# Mutating a minibinder against an ABM domain protein

The target is an ABM domain-containing protein from Bacillaceae, and the sequence used here may be just one domain of it. The binding site spans helices, strands and a long loop rich in glycine and lysine.

Target sequence: MYIVTNTIRVKTGFGDELIARFKETKAIQEFEGFVRLELWRTEGVTEFEELKVCTTWDKKESFEAWFKSESFKKAHSGKKGKSGNVIGSDIHKYEVVVEHAAAVPVE

Starting binder, 71 residues: SLEEYYAGMSKEEAERTFNEAINIGFVVWILYDMLKYASGERAEELREDIGELDPIYNKDMRIVDVWEANN

In silico complex, binder last:
């Protein structure tokens, strides 16, 4: 499995709106090879909010096909302006090399 | 030309450019989704945030497209 994490740092108060958007179902869930999306809120951050979008895919090629898709590209159209709410962002990519799951109760 | 420069980039440089596009593209993707449900001053703030980031994403993807077409 292949994991991509997108860390987004935003001004205090902006995070709840971002979180609300991830409560809705999204077109990404319908793409071939999609496994799951999780949204993580980093604890202990006081001067800003930090959120991580963790997407899990069956393989790297599935993620890349989604990211290059017309559905994704069509969402991007805008004019240059000033940014005040997004402080920074980072991306990390992972291959899952070992996995264990919780034991299933036999009852 | 810039296009000749992009076509001649190393695979490593192209990968770093694509990673930047992914990083920024995700942020913009989220901001556009939020914009669909925003109005007034909030919507204008979102447009300003997008306006700073979206051009970087678009430039990076053009660079990646040129590199891939020649490599």
């Amino acid at each position: 499995m292949y994991i991509v994490t997108n860390t987004i740092r935003v001004k205090t108060g902006f995070g709840d709106e971002l979180i609300a958007r991830f409560k809705e179902t999204k077109a990404i869930q319908e793409f071939e090879g999609f496994v799951r999306l999780e949204l993580w809120r980093t604890e202990g951050v006081t001067e800003f909010e930090e959120l991580k979008v963790c997407t899990t895919w069956d393989k790297k090629e599935s993620f890349e096909a989604w990211f290059k898709s017309e559905s994704f590209k069509k969402a991007h159209s805008g004019k240059k302006g000033k940014s005040g709410n997004v402080i920074g962002s980072d991306i990390h990519k992972y291959e899952v090399v070992v996995e264990h799951a919780a034991a299933v109760p036999v009852e | 030309s810039l296009e000749e420069y992009y076509a001649g980039m190393s695979k490593e440089e192209a990968e770093r450019t694509f990673n930047e596009a992914i990083n920024i593209g995700f942020v913009v993707w989220i901001l556009y989704d939020m914009l669909k449900y925003a109005s007034g001053e909030r919507a204008e703030e979102l447009r300003e945030d997008i306006g700073e980031l979206d051009p970087i994403y678009n430039k990076d993807m053009r660079i990646v497209d040129v590199w891939e077409a020649n490599n």

The binder meets this site with its second and third helices. All structures and effects on binding described here are computed, and none has been checked by experiment. Each mutant is built from, and compared with, the best design so far.

1. Changing the binder's asparagine 19 to tyrosine, glutamate 45 to tyrosine and aspartate 54 to glutamate is predicted to destabilize the complex severely. Originally, Asn19 hydrogen-bonds to target Lys93, Asp54 touches target His76 and bonds to the Ser77 backbone, and Glu45 only grazes target Asn85. The mutant has no reliable modeled placement, so the cause is unclear. The starting design stays.

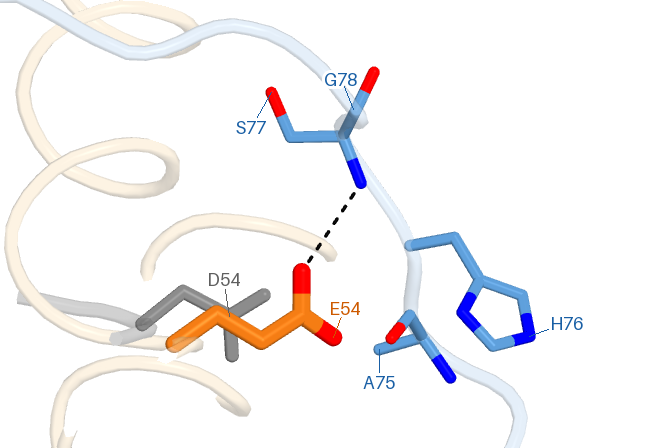
Aspartate 54 to glutamate near target Ala75 to Gly78, with the old side chain gray, the new one orange and target residues blue. These views use one predicted model apiece and draw its polar contacts as dashes; some don't hold up in repeat predictions, and the text doesn't count them.

2. Aspartate 49 to glutamine, isoleucine 50 to tyrosine and tyrosine 57 to methionine, all in the third helix, are together predicted to be very damaging. Before mutation, Asp49 hydrogen-bonds to target Ser83 and Asn85, Ile50 brushes target Gly78, and Tyr57 rests against target Phe67, Phe72 and His76. The new arrangement is uncertain, but losing a charged hydrogen-bond acceptor or the ring at 57 could be costly.

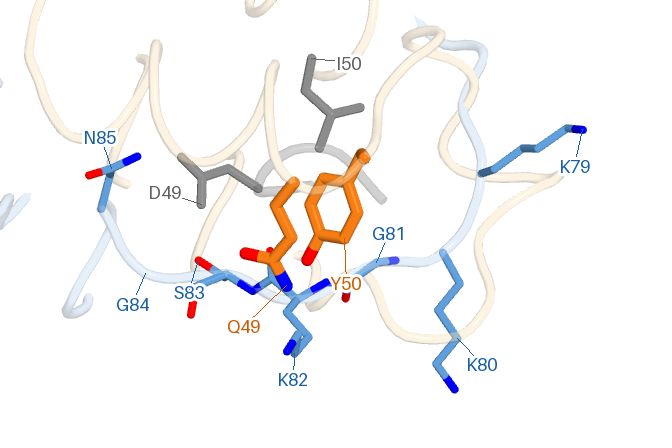
Aspartate 49 to glutamine and isoleucine 50 to tyrosine, overlaid on the earlier pose beside target Lys79 to Asn85.

3. Combining glutamate 45 to proline, leucine 46 to tyrosine and aspartate 49 to asparagine is predicted to destabilize the complex greatly. No dependable pose emerges. Proline may disrupt the third helix, tyrosine may crowd target Phe14 where Leu46 sits, and asparagine removes the charge facing the target's loop.

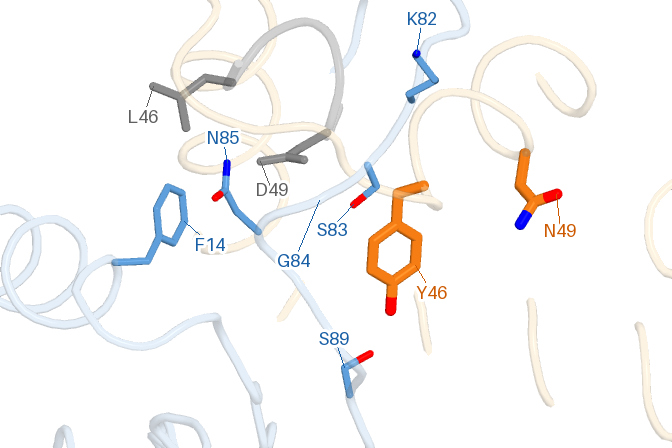
Aspartate 49 to asparagine and leucine 46 to tyrosine, overlaid on the earlier pose near target Phe14, Ser83 and Asn85.

4. A mutant with isoleucine 30 to methionine, aspartate 33 to glutamate and glutamate 68 to aspartate is predicted to be damaging. Ile30 normally nestles against target Leu18 and Phe22. Asp33 forms salt bridges with target Arg21 and Lys26, as Glu68 does with target Lys68. The mutant cannot be placed reliably despite keeping its charges, so side-chain length or shape may matter.

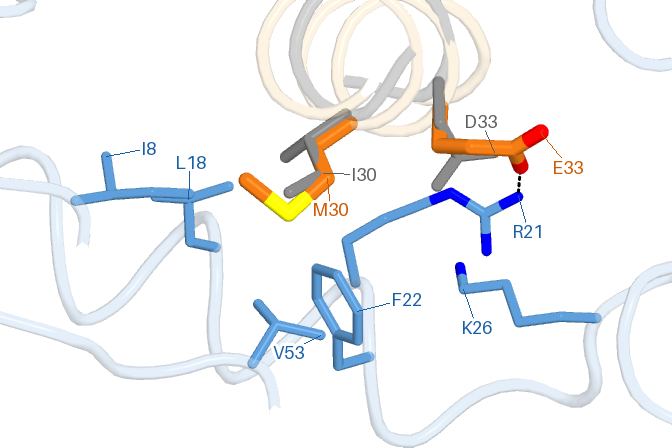
Isoleucine 30 to methionine and aspartate 33 to glutamate near target Leu18, Arg21, Phe22 and Lys26.

5. Three mutations in the second helix, alanine 21 to leucine, asparagine 23 to isoleucine and methionine 34 to tyrosine, are predicted to be highly damaging. Ala21 hardly reaches target Phe67, whereas Met34 lies among target Phe14, Glu17, Leu18 and Arg21. Asn23 hydrogen-bonds to the target's strand at Ser89 and Asp90, which an isoleucine side chain cannot do. That is a plausible cause, though the mutant's position is unresolved.

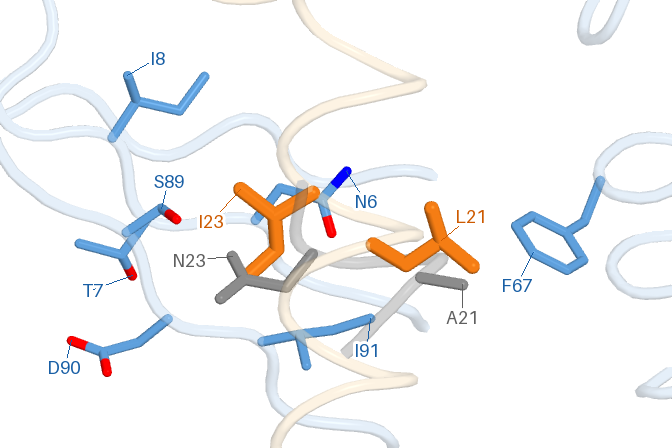
Asparagine 23 to isoleucine and alanine 21 to leucine near target Phe67, Ser89, Asp90 and Ile91.

6. Asparagine 19 to aspartate, isoleucine 22 to valine and tyrosine 57 to phenylalanine are predicted to stabilize the complex substantially. The hydrogen bond from position 19 to target Lys93 becomes a salt bridge. Val22 keeps isoleucine's contacts with target Phe63, Phe67 and Ile91, while Phe57 keeps target Phe67 and Phe72 but leaves His76. Binder Glu45 and Glu48 also gain bonds to target Ser83. The new charge pair may help, though its share cannot be separated. This becomes the best design so far.

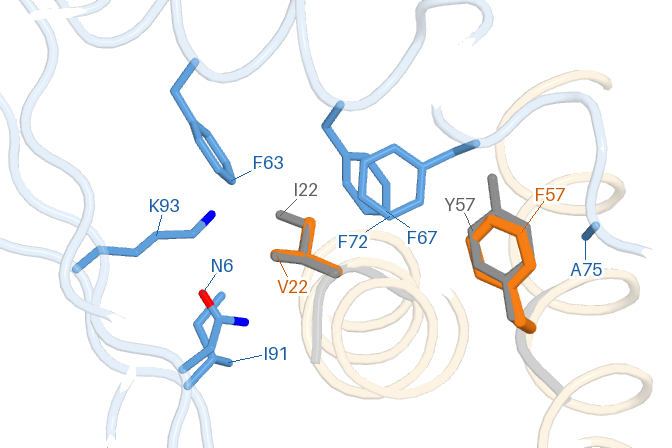
Isoleucine 22 to valine and tyrosine 57 to phenylalanine near target Phe63, Phe67, Phe72 and Ile91.

7. Next come valine 22 to isoleucine, tyrosine 37 to histidine and arginine 47 to glutamine, a combination predicted to be advantageous. His37 lies against target Arg21 as tyrosine did and adds a hydrogen bond to it, a possible source of the gain. Ile22 has the same neighbors as valine, Gln47 retains the backbone bond to target Lys79, and binder Trp29 now reaches target Glu70. All three mutations are carried forward.

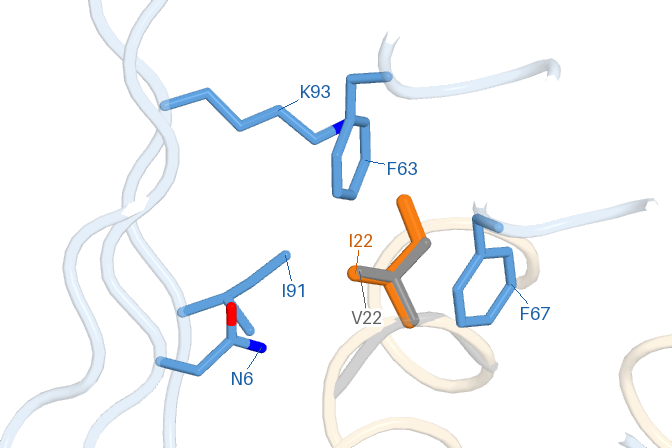
Valine 22 to isoleucine near target Phe63, Phe67 and Ile91.

8. Isoleucine 22 to methionine, arginine 42 to aspartate and glycine 51 to aspartate are predicted to destabilize the complex sharply, leaving no trustworthy pose. Arg42 had touched target Phe14 and paired with Glu17, which aspartate could repel. Gly51 had skimmed target Gly78 and Lys79, where a side chain may not fit. Methionine also reshapes the contact with target Phe63 and Phe67.

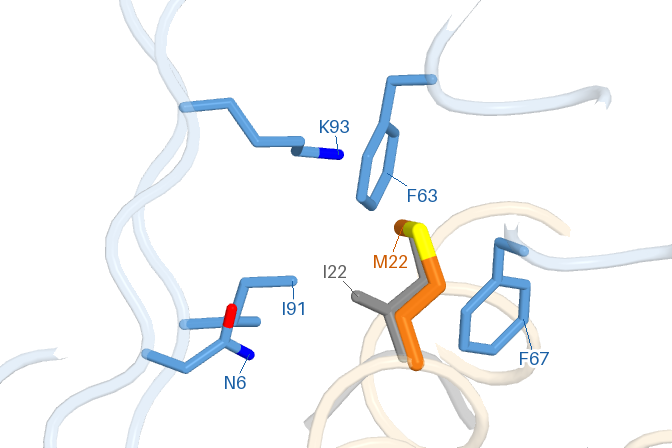
Isoleucine 22 to methionine near target Phe63, Phe67 and Ile91.

9. The combination of phenylalanine 26 to methionine, aspartate 33 to tyrosine and methionine 34 to aspartate is predicted to be very damaging. Phe26 had contacted target Asn6, Val53 and Trp66. The new contacts are unknown, but the mutant gives up Asp33's salt bridge to target Lys26 and puts a charge where Met34 covered target Phe14 and Leu18. Either could explain the result.

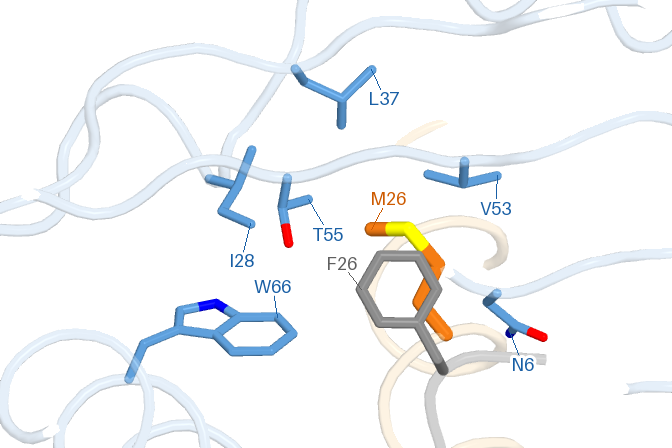
Phenylalanine 26 to methionine near target Asn6, Val53 and Trp66.

10. Isoleucine 22 to glutamate, phenylalanine 26 to methionine and glutamate 48 to arginine are predicted to stabilize the complex. Glu22 leaves target Ile91 but still touches Phe63 and Phe67, and it forms a salt bridge with Lys93. Met26 trades target Val53 for Phe67. Arg48 extends along the target's loop, adding Lys80 and Lys82 while keeping a hydrogen bond to Ser83, and binder Trp29 gains target Lys74. These gains seem to outweigh the like charges that Glu22 meets at target Glu64 and Arg48 at target Lys79. This is now the best design so far.

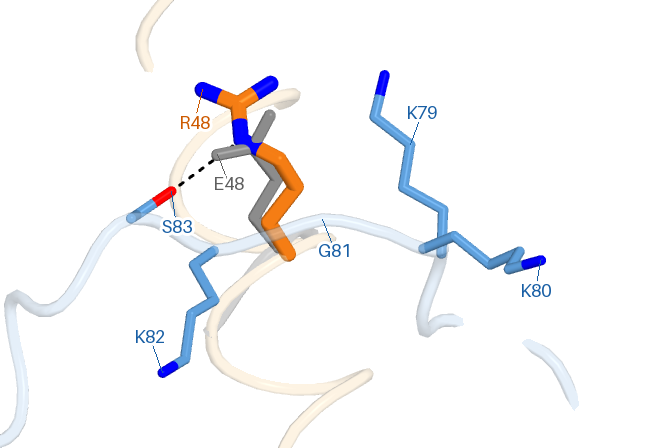
Glutamate 48 to arginine beside target Lys79 to Ser83.

11. Changing aspartate 19 to histidine, aspartate 33 to leucine and aspartate 49 to phenylalanine is predicted to be severely damaging. These acids had engaged target Lys93, the Arg21 and Lys26 pair, and the Gly84 and Asn85 backbone, respectively. The mutant finds no convincing placement, perhaps because so many polar anchors disappear at once.

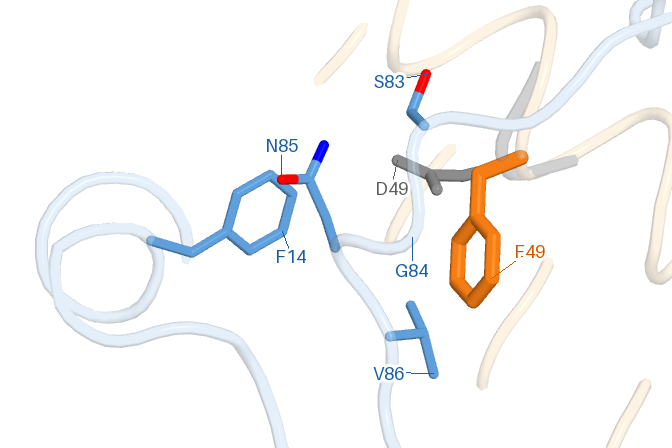
Aspartate 49 to phenylalanine, overlaid on the earlier pose near target Phe14 and Ser83 to Val86.

12. With asparagine 23 to tyrosine, tryptophan 29 to histidine and aspartate 33 to tyrosine, the complex is predicted to be strongly destabilized. Its geometry is uncertain. The tyrosines probably forfeit Asn23's bonds to the target's strand and Asp33's salt bridges. Histidine may also be too small to replace Trp29, which spans target Phe22, Lys26, Trp66, Glu70 and Lys74.

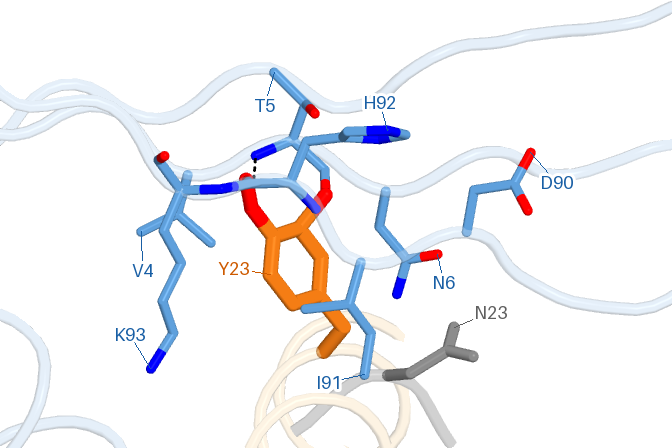
Asparagine 23 to tyrosine near target Asn6, Asp90 and Ile91.

13. Glutamate 22 to methionine, leucine 46 to isoleucine and phenylalanine 57 to tyrosine are predicted to be highly damaging. Met22 still touches target Phe63 and Phe67 but loses the Lys93 salt bridge, a possible cause. Ile46 keeps target Phe14, and Tyr57 exchanges target Ser71 for Phe72 and His76. Binder Trp29 also loses target Glu70 and Lys74 and gains Phe72.

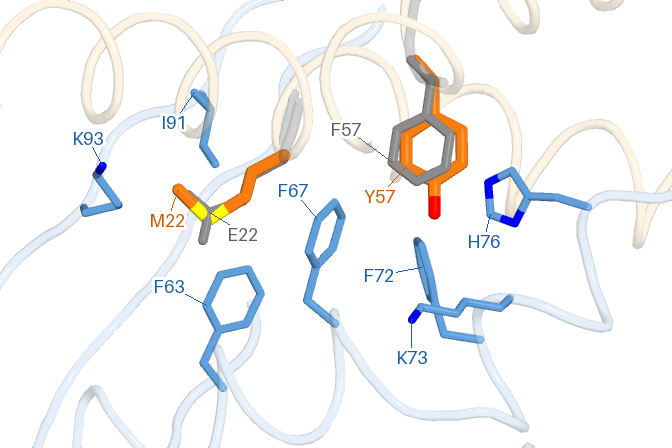
Glutamate 22 to methionine and phenylalanine 57 to tyrosine near target Phe63, Phe67, Phe72, His76 and Lys93.

14. Valine 27 to arginine, tryptophan 29 to aspartate and arginine 48 to tryptophan are predicted to destabilize the complex greatly. No reliable pose shows why. The mutant does put charges in place of Val27, which rests on target Val86, and of Trp29's broad ring, while removing the arginine that follows the target's loop.

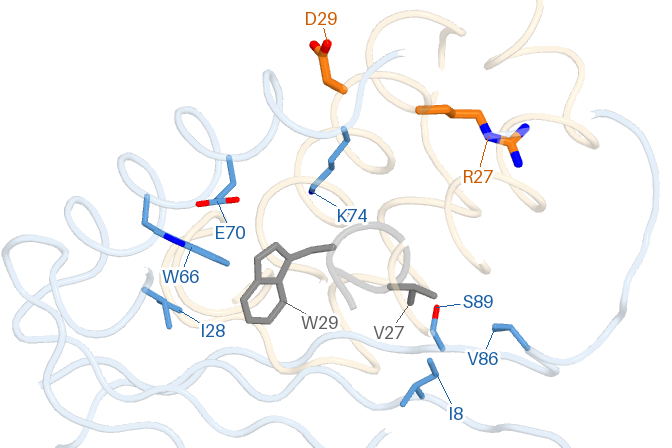
Tryptophan 29 to aspartate and valine 27 to arginine, overlaid on the earlier pose near target Trp66, Glu70, Lys74 and Val86.

15. Methionine 26 to phenylalanine, arginine 42 to glutamate and phenylalanine 57 to tyrosine are predicted to be tolerated, with essentially no change. Phe26 regains target Val53 in place of Phe67, and Tyr57 keeps target Phe67 and hydrogen-bonds to Ser71. Glu42 leaves target Phe14 and turns the salt bridge with Glu17 into a meeting of like charges. That bridge may be dispensable, or the other mutations may compensate. The best design so far is unchanged.

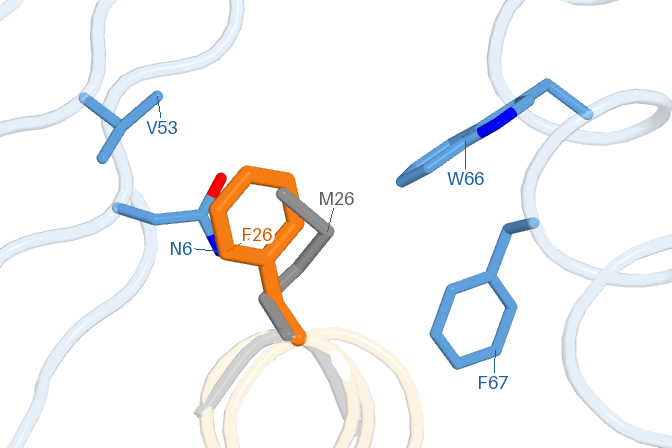
Methionine 26 to phenylalanine near target Asn6, Val53, Trp66 and Phe67.

16. Glutamate 22 to isoleucine, aspartate 49 to glutamate and phenylalanine 57 to tyrosine are predicted to be very damaging. Ile22 recovers target Ile91 but loses Lys93. Glu49 shifts its backbone bonds along the target's loop to Asn85 and Val86, and Tyr57 swaps target Ser71 for Phe72. As in mutant 13, binder Trp29 loses target Glu70 and Lys74. Since Tyr57 is tolerated in mutant 15, losing Glu22 is a reasonable suspect, although Ile22 serves well in earlier designs.

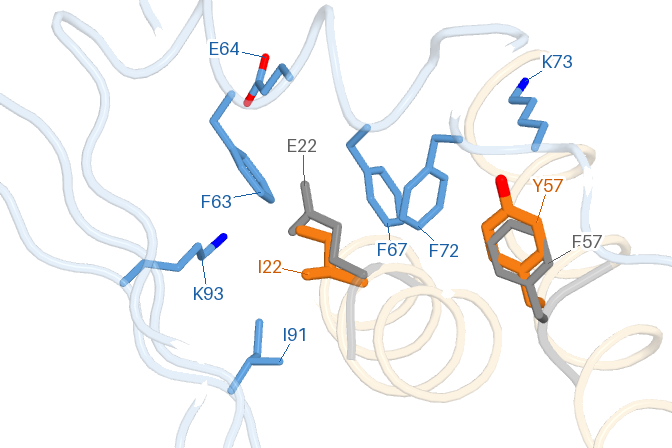
Glutamate 22 to isoleucine and phenylalanine 57 to tyrosine near target Phe63, Phe67, Phe72, Ile91 and Lys93.

The best design overall is mutant 10, predicted to form a far more stable complex than the starting binder, with a confidently modeled interface. It differs from the start by Asp19, Glu22, Met26, His37, Gln47, Arg48 and Phe57.

Final binder: SLEEYYAGMSKEEAERTFDEAENIGMVVWILYDMLKHASGERAEELQRDIGELDPIFNKDMRIVDVWEANN

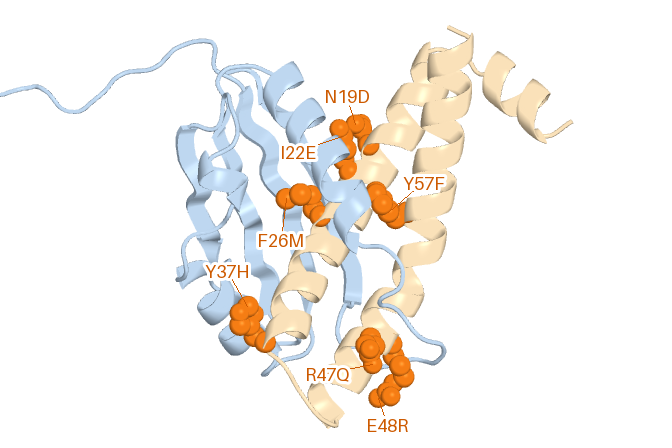
The final complex, with the target pale blue, the binder pale orange and side chains that differ from the start as orange spheres.

So what does this target want? Because the mutations come in groups, each position's role is an inference. The predictions favor a nonpolar face on the binder's second helix: Phe18 against target Phe67, methionine or phenylalanine at 26 and Trp29 against target Trp66, and Ile30, Leu31 and Met34 over target Phe14, Leu18 and Phe22. In the third helix, they favor a ring at 57 beside target Phe67.

Around that core, they favor acids at binder positions 19 and 22 for target Lys93, Asp33 and His37 for target Arg21, and Asn23 for the target's strand. Binder Arg48 and Asp49 suit the target's loop. The predictions argue against putting charges at 27, 29 or 34 and against replacing Asn23, Asp33 or Asp49. Even the conservative swaps tried at 33 and 49 appear only in mutants predicted to destabilize the complex.